The starting design is a nanobody (VHH) that sits across several strands of the toxin YoeB, reaching a helix and the neighbouring loops as well. Every structure and binding effect here is a model's prediction, and none is an experimental finding.

Target sequence: MKITFVPNGWEDYVYWQTTDRKILKKINQLIDDITRDDPFTGIGKPEPLRHHLSGAWSRRINDEHRLVYLVSDDNLVILSARYHYDP

Starting design: QVQLQESGGGLVQPGSSLRLSCAASGFTFGLILDAWVRQAPGKGPEWVSSILAYDGETWYATSVKGRFSISRDNPSKTLYLQMNSLRPEDSAVYYCARLILPRGGNPSDYRGQGTQVTVSS

Computed backbone of the complex, before any changes:
């Protein structure tokens, strides 16, 4: 499965590289879990985004932050890895 | 401030086509994704289609794939949904939606008032 970071997702990923290695490690675990088998089940309580990005999914990084992604064919697209949407 | 206005809905017969438009005004700095979402009476919102701001890649819900086409005119920032081979189950209020993720601010999503599409014999 290809992994694509849109500019916003890449900026968030780079932000964590220099800010908090525990958060970066969690993001890497989520990405690995998404690409291993079923992108829509697994760790981090995967759930579809509601109302606004119904094609995208969310997994919990921690209480404050979410990994927001979509899967198109064989491509995992990382949209965001910082902050979260209130459901 | 972002404002969205959908148009192009109507009452049509099964097998007909319609083209929906979504006019956007205001800043779109930080735009990540445009989408069409629909909601039928008594149902929750159903995602229809999305297009990436970054490179224009598109994807569709299984129920509309092959019949609907999403597009965006980047200069005017107008979003379109071409709906072909319409079926009664496509009847819904259609909303355009935008995800905007500004740096250092809260994520924002916007949608308009919607446009009614009714497919009835």
């Amino acid at each position: 499965m290809k992994i694509t970071f849109v500019p916003n997702g890449w900026e968030d990923y780079v932000y964590w590289q220099t800010t908090d290695r525990k958060i970066l490690k969690k993001i890497n675990q989520l990405i690995d879990d998404i690409t291993r088998d079923d992108p829509f089940t697994g760790i981090g309580k995967p759930e579809p985004l509601r109302h606004h990005l119904s094609g995208a999914w969310s997994r919990r990084i921690n209480d404050e932050h979410r990994l927001v992604y979509l899967v198109s064919d064989d491509n995992l697209v990382i949209l965001s890895a910082r902050y979260h949407y209130d459901p | 401030q972002v404002q969205l206005q959908e148009s192009g809905g109507g009452l049509v017969q099964p097998g007909s086509s319609l083209r929906l438009s979504c006019a956007a005004s205001g800043f779109t700095f930080g735009l990540i994704l445009d989408a069409w979402v629909r909601q039928a009476p008594g149902k929750g919102p159903e995602w229809v289609s999305s297009i990436l701001a970054y490179d224009g890649e598109t994807w569709y819900a299984t129920s509309v794939k092959g019949r609907f086409s999403i597009s965006r005119d980047n200069p005017s920032k107008t979003l379109y949904l071409q709906m072909n081979s319409l079926r009664p189950e496509d009847s819904a209020v259609y909303y355009c939606a935008r995800l905007i993720l500004p740096r250092g601010g809260n994520p924002s999503d916007y949608r308009g008032q919607g446009t009614q599409v009714t497919v009835s014999s």

Residues are numbered sequentially along each chain, without an antibody scheme. In the binder's CDR3, Leu99, Leu101 and Pro107 gather around the target's Tyr85, while Arg103 hydrogen-bonds to target Asn8 and forms salt bridges with Glu11 and Asp12. In CDR2, Tyr54 rests on target Pro7 and Trp59 on target Leu70. Framework Trp47 lies against the target's Ser54 and Gly55. This design is the current lead until a mutant beats it.

Do G105A, P107L and D109E together favour binding or disfavour it? Neither, it seems: predicted binding is about the same, and the edits are not kept. All three lie in CDR3. Ala105 only grazes target Tyr83, as glycine does, and Leu107 trades target Tyr85 for Val68. Glu109 reaches the target's Leu49 and Leu53 and hydrogen-bonds to Tyr85, where aspartate has no steady contact. Binder Arg103, however, loses its packing on target Glu11 and its salt bridge to Asp12, so gains and losses may cancel.

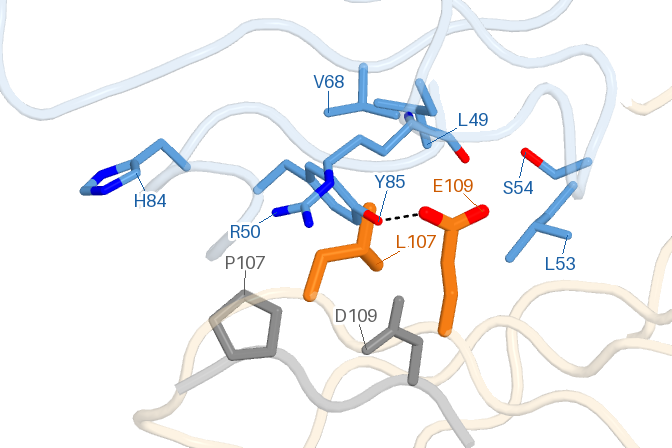
D109E and P107L near target Leu49, Leu53, Val68 and Tyr85, with old side chains grey, new ones orange and target residues blue. In every panel, a dashed line is a polar contact in that particular model; the text counts only contacts that most of the models share.

Do L99F, L101I, G105K and P107I disrupt the binder's association with the target? Yes, predicted association weakens, and the current lead stays. These CDR3 edits replace all three residues around target Tyr85 and put a lysine beside target Tyr83. The mutant cannot be placed reliably, so a poorer fit around the tyrosines is only a guess.

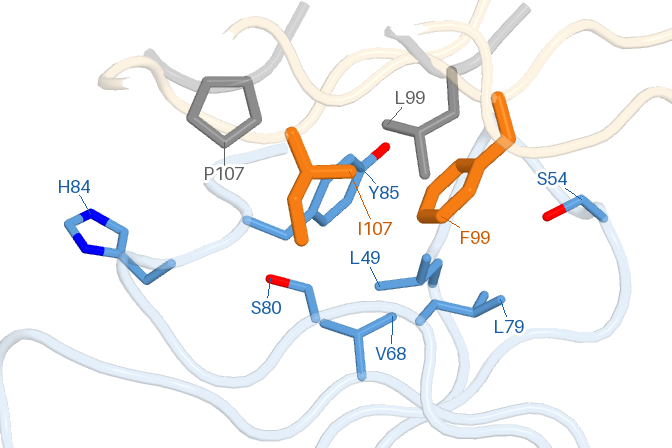
L99F and P107I with target Leu49, Val68, Leu79 and Tyr85.

So if I introduce L33P, L101N and D109W, does binding go down? Yes, it is predicted to drop sharply, and the mutant is discarded. Binder Leu33, in CDR1, and Asp109 have no steady contacts to lose, but Leu101 lies against target Tyr85. No trustworthy pose emerges. A polar asparagine may suit that aromatic surface poorly, or proline may distort CDR1.

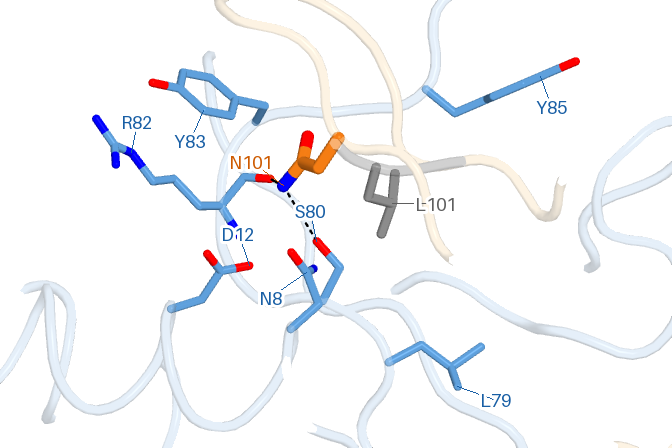
L101N with target Asn8, Leu79, Ser80 and Tyr85.

Do W59R and R103P favour binding or disfavour it? They disfavour it in the prediction, so neither is kept. The first edit removes the CDR2 ring covering target Leu70, and the second removes the CDR3 charge paired with target Glu11 and Asp12. Either loss could matter, but the new contacts are too uncertain to read.

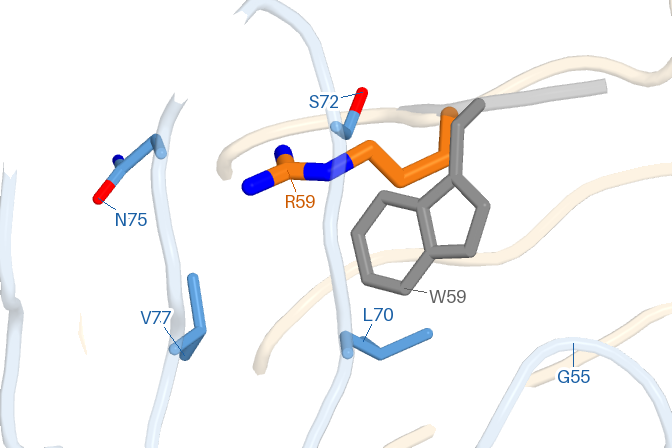
W59R with target Leu70, Ser72, Asn75 and Val77.

Do E57Q, L99V and P107L disrupt association? Yes, modelled association is weaker, and the starting design remains the current lead. Glu57, in CDR2, only brushes target Ser72 and Asn75, whereas binder Leu99 and Pro107 both meet target Tyr85. Reshaping that cluster may be the cost, though there is no dependable pose to check.

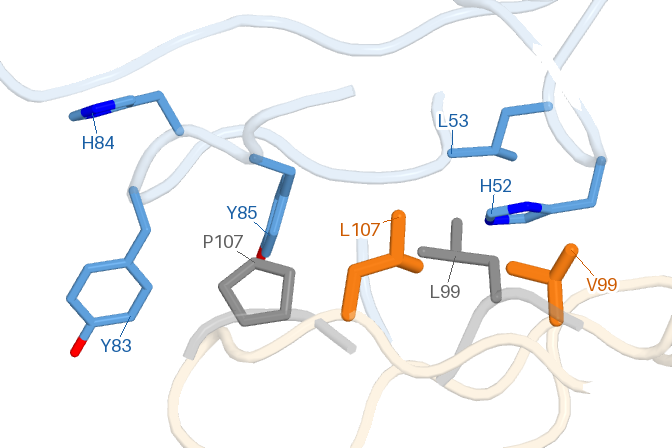
L99V and P107L with target His52, Leu53, Tyr83 and Tyr85.

If I introduce L31E, L101F, N106P and D109E, does binding go down? No, predicted binding goes up a great deal, and this mutant becomes the current lead. Where Leu101 meets target Tyr85, Phe101 settles on Val68, Leu79 and Ser80, a largely nonpolar strand surface that plausibly suits a broad ring. Two binder positions without steady contacts join in: Glu31, in CDR1, lies along target Val6, Pro7 and Asn8, and Pro106 rests on target Tyr83. Glu109 merely skims target Arg50.

Hydrogen bonds also appear from binder Trp59 to the backbone of target Val71, and from the binder's Gly104 backbone to Tyr83, although Arg103 loses its bridge to target Asp12. The broader interface probably explains the gain, but no single edit can claim it.

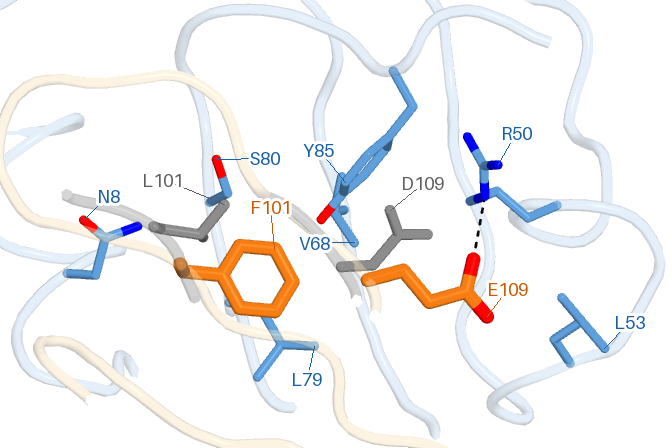
L101F and D109E with target Arg50, Val68, Leu79, Ser80 and Tyr85.

Do S50A and G105S favour binding or disfavour it? They are predicted to disfavour it, and both are dropped. Ser50, in CDR2, hydrogen-bonds to the backbone of target Ser54. Alanine lacks the hydroxyl and just grazes target Leu70, while binder Ser105 stays marginal beside target Tyr83. The binder shifts, and its Trp47 and Glu57 lose hydrogen bonds to target Ser54 and Ser72 respectively, suggesting that the small hydroxyl helps hold it in register.

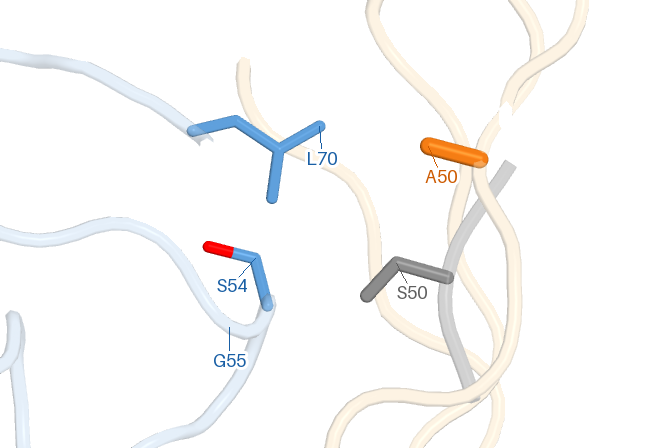
S50A with target Ser54, Gly55 and Leu70.

Do Y54E, G105A and P107L disrupt association? Yes, computed association weakens, so the current lead stands. Binder Glu54 gives up tyrosine's contact with target Pro7, Ala105 still hardly reaches target Tyr83, and Leu107 adds target Leu49 and Val68 to Tyr85. The pose moves, gaining a salt bridge from binder Lys65 to target Asp73 but losing the hydrogen bonds of binder Glu57 and Trp59, along with Leu33's contact with target Leu70. Those losses may outweigh the additions.

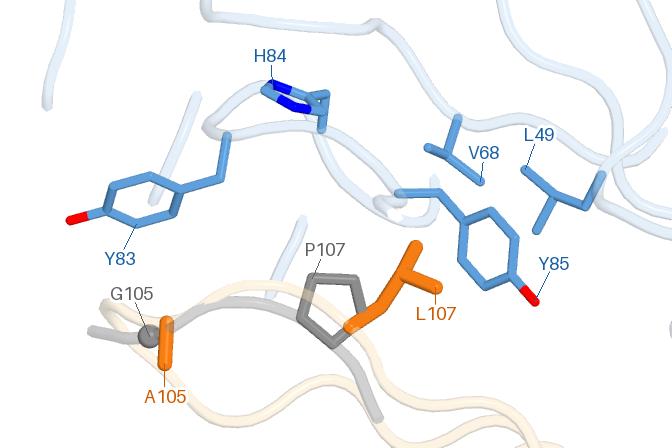
P107L and G105A with target Leu49, Val68, Tyr83 and Tyr85.

So if I introduce E57D, L99D and R103Y, does binding go down? Yes, it falls steeply in the prediction, and nothing carries forward. In the current lead, Glu57 hydrogen-bonds to target Ser72, Leu99 leans on target Tyr85, and Arg103 pairs with target Glu11. The mutant has no reliable placement, but putting a charge into a hydrophobic contact and removing a salt bridge could both hurt.

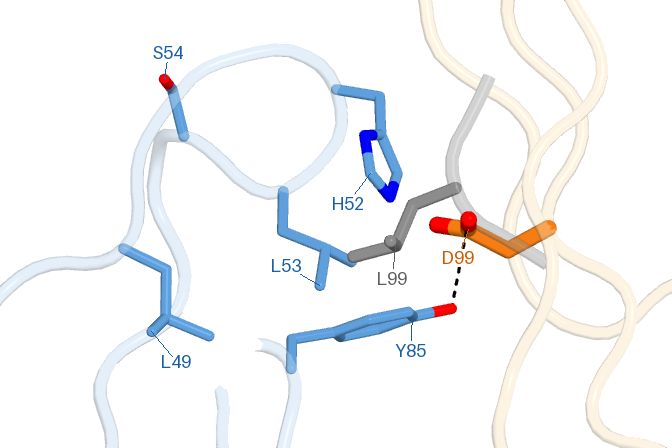
L99D with target Leu49, His52, Leu53 and Tyr85.

Do E57L, L99A and F101H favour binding or disfavour it? They strongly disfavour predicted binding and are set aside. Binder Leu57 cannot keep the hydrogen bond to target Ser72, although Ala99 still touches target Tyr85 and adds Leu53. His101 leaves the target's Val68 and Leu79 to hydrogen-bond with Asn8, Ser80 and the Arg82 backbone, and binder Glu31 comes away from target Val6, Pro7 and Asn8. Polar groups must shed water to pair up, so the new bonds may not repay the lost packing.

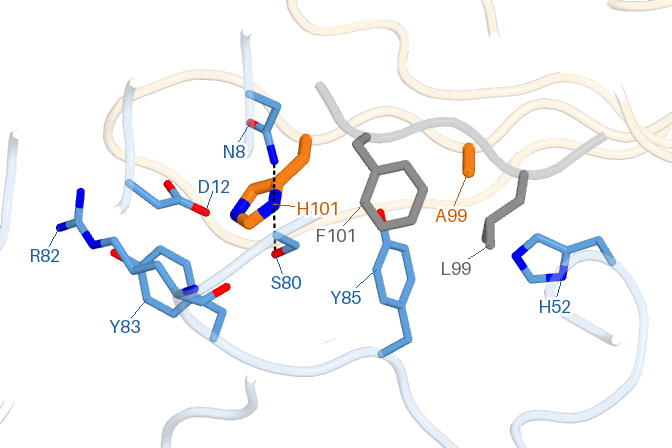
F101H and L99A with target Asn8, Ser80, Arg82 and Tyr85.

Do F29S, G105A and P107L disrupt association? No, association is predicted to improve, making this mutant the current lead. Binder Leu107 keeps target Tyr85 and adds His52, while Leu99 lets go of Tyr85. Ala105 remains at the fringe of target Tyr83, and position 29, in CDR1, has no steady contact before or after. The same two CDR3 edits fare worse alongside Y54E, so their company matters, and the contacts do not fully explain this gain.

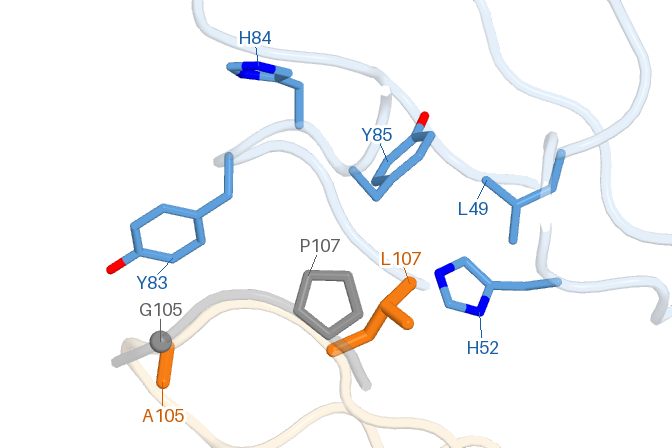
P107L and G105A with target His52, Tyr83 and Tyr85.

If I introduce L33W and W59N, does binding go down? Yes, modelled binding drops a long way, and the current lead is unchanged. Leu33 in CDR1 and Trp59 in CDR2 both press on target Leu70, and Trp59 also bonds to the backbone of target Val71. Enlarging one may crowd this patch, and shrinking the other may uncover it, but no convincing pose shows what happens.

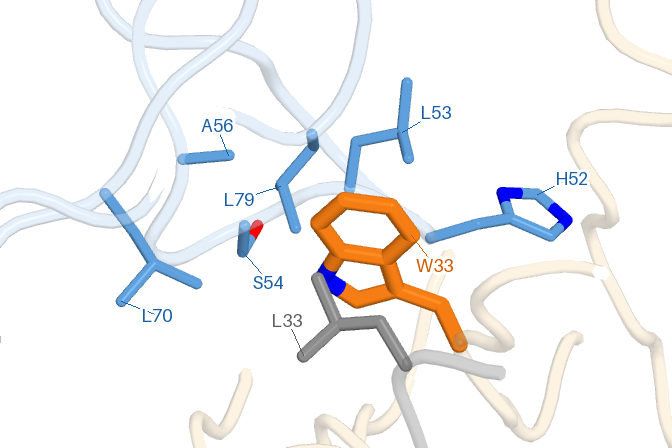
L33W with target Leu53, Ser54, Leu70 and Leu79.

Do E31I, L33H, Y54I and F101M favour binding or disfavour it? They heavily disfavour computed binding, and none is retained. Binder Ile31 moves from target Val6 to Pro7 and Asn8, His33 swaps target Leu70 for Leu79, and Ile54 loses tyrosine's hold on target Val6 and Pro7. Met101 keeps target Asn8 and Leu79 but misses Val68 and Ser80. The binder also shifts, pulling Trp47 off target Leu53 and Ser54 and onto Leu70, so the damage seems to spread to the framework contacts.

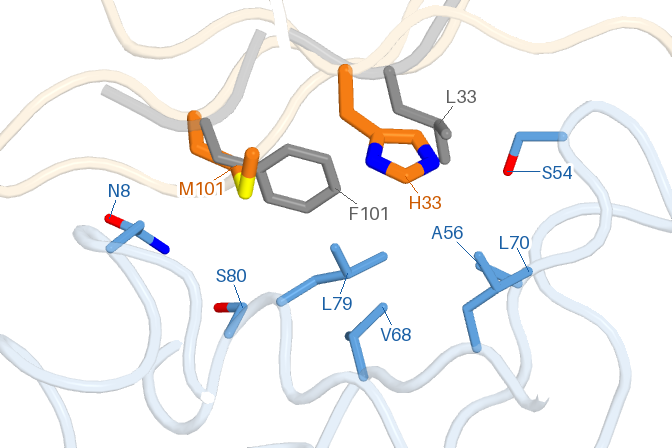
F101M and L33H with target Asn8, Val68, Leu70 and Leu79.

Do E31Y, F101Y and L107Y disrupt association? Yes, predicted association is severely disrupted, so the current lead holds. Binder Tyr31 loses target Val6. Tyr101 retains target Asn8, Val68 and Ser80 but loses Leu79, perhaps because its hydroxyl repositions the ring. Tyr107 keeps target Tyr85, gains Leu49 and bonds to the Arg50 backbone, yet both it and binder Leu99 part from target His52. Any of these losses could contribute.

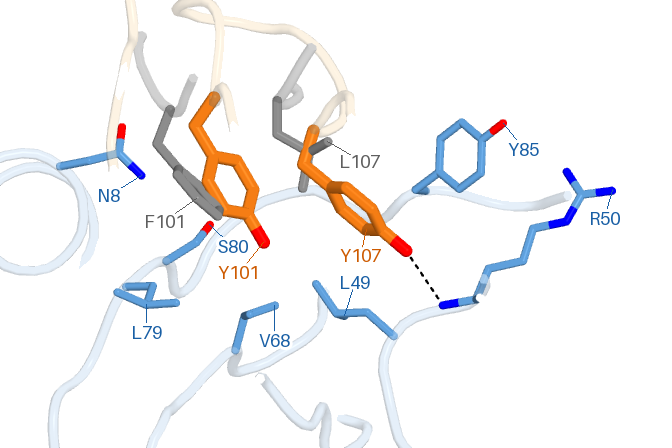
F101Y and L107Y with target Leu49, Arg50, Val68, Leu79 and Tyr85.

So if I introduce Y54E and E57Q, does binding go down? No, it is predicted to go up, and both CDR2 edits join the current lead. Glu54 only brushes target Val6 and Pro7, and Gln57 keeps the hydrogen bond to target Asn75 while losing the one to Ser72. The benefit may lie elsewhere: binder Glu31 bonds to the backbone of target Asn8, Arg103 meets target Pro7, and the Ala105 backbone bonds to target Tyr83. Each edit also appears in an earlier, weaker mutant, so a combination's result is no verdict on its parts.

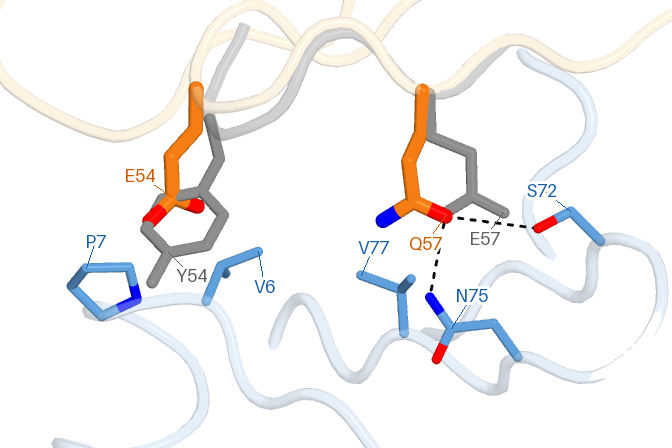
E57Q and Y54E with target Val6, Pro7, Ser72 and Asn75.

Do S50Y, F101N, P102T and P106L favour binding or disfavour it? They are predicted to disfavour it greatly and are not adopted. Bulky tyrosine replaces the binder serine bonded to target Ser54, and asparagine replaces the ring on target Asn8, Leu79 and Ser80. CDR3 also loses Pro102, which skims target Asn8, and Pro106, which rests on target Tyr83 and Tyr85. Crowding, lost packing and a floppier loop are all plausible, but the pose is too uncertain to decide.

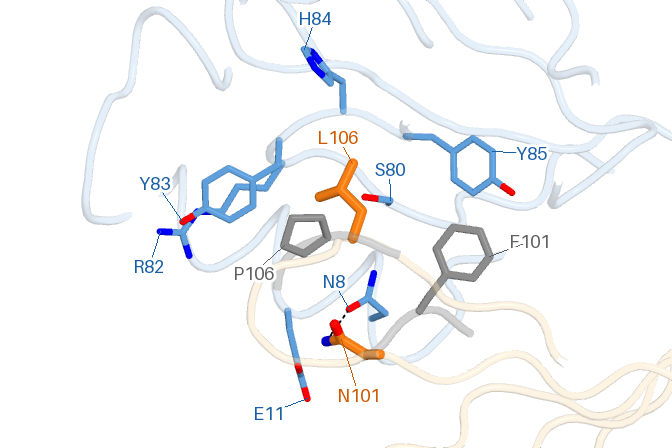
F101N and P106L with target Asn8, Ser80, Tyr83 and Tyr85.

The best design overall carries F29S, L31E, Y54E, E57Q, L101F, G105A, N106P, P107L and D109E. It is predicted to bind far better than the starting design, with a confidently modelled interface.

Final design: QVQLQESGGGLVQPGSSLRLSCAASGFTSGEILDAWVRQAPGKGPEWVSSILAEDGQTWYATSVKGRFSISRDNPSKTLYLQMNSLRPEDSAVYYCARLIFPRGAPLSEYRGQGTQVTVSS

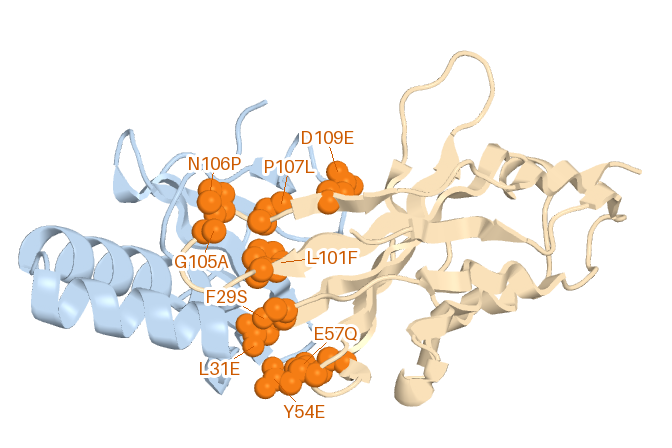
The whole final complex, with the target pale blue, the binder pale orange and side chains that differ from the start as orange spheres.

What, then, does YoeB want from a binder? The predictions favour hydrophobic cover for its strands, with binder Phe101 over target Leu79 and Ser80, and binder Leu33 and Trp59 over target Leu70. They favour nonpolar CDR3 residues, Leu99, Pro106 and Leu107, against the target's His52, Tyr83 and Tyr85, with small residues at binder positions 104 and 105 offering backbone hydrogen bonds to Tyr83. Around this core, the binder's aromatic Trp47 and small, polar Ser50 hold the backbone of target Ser54. Its positive Arg103 pairs with target Glu11, while Glu31, Gln57 and Glu109 hydrogen-bond to target Asn8, Asn75 and His52 respectively.

The predictions disfavour mutants that replace the binder's Phe101, even with tyrosine, or that give up its Leu33, Ser50, Trp59, Leu99 or Arg103. Because the edits always come in groups, these preferences remain inferences. The broader pattern is to avoid trading hydrophobic packing for polar contacts, and to distrust new contacts that come with a shift in the binder's pose.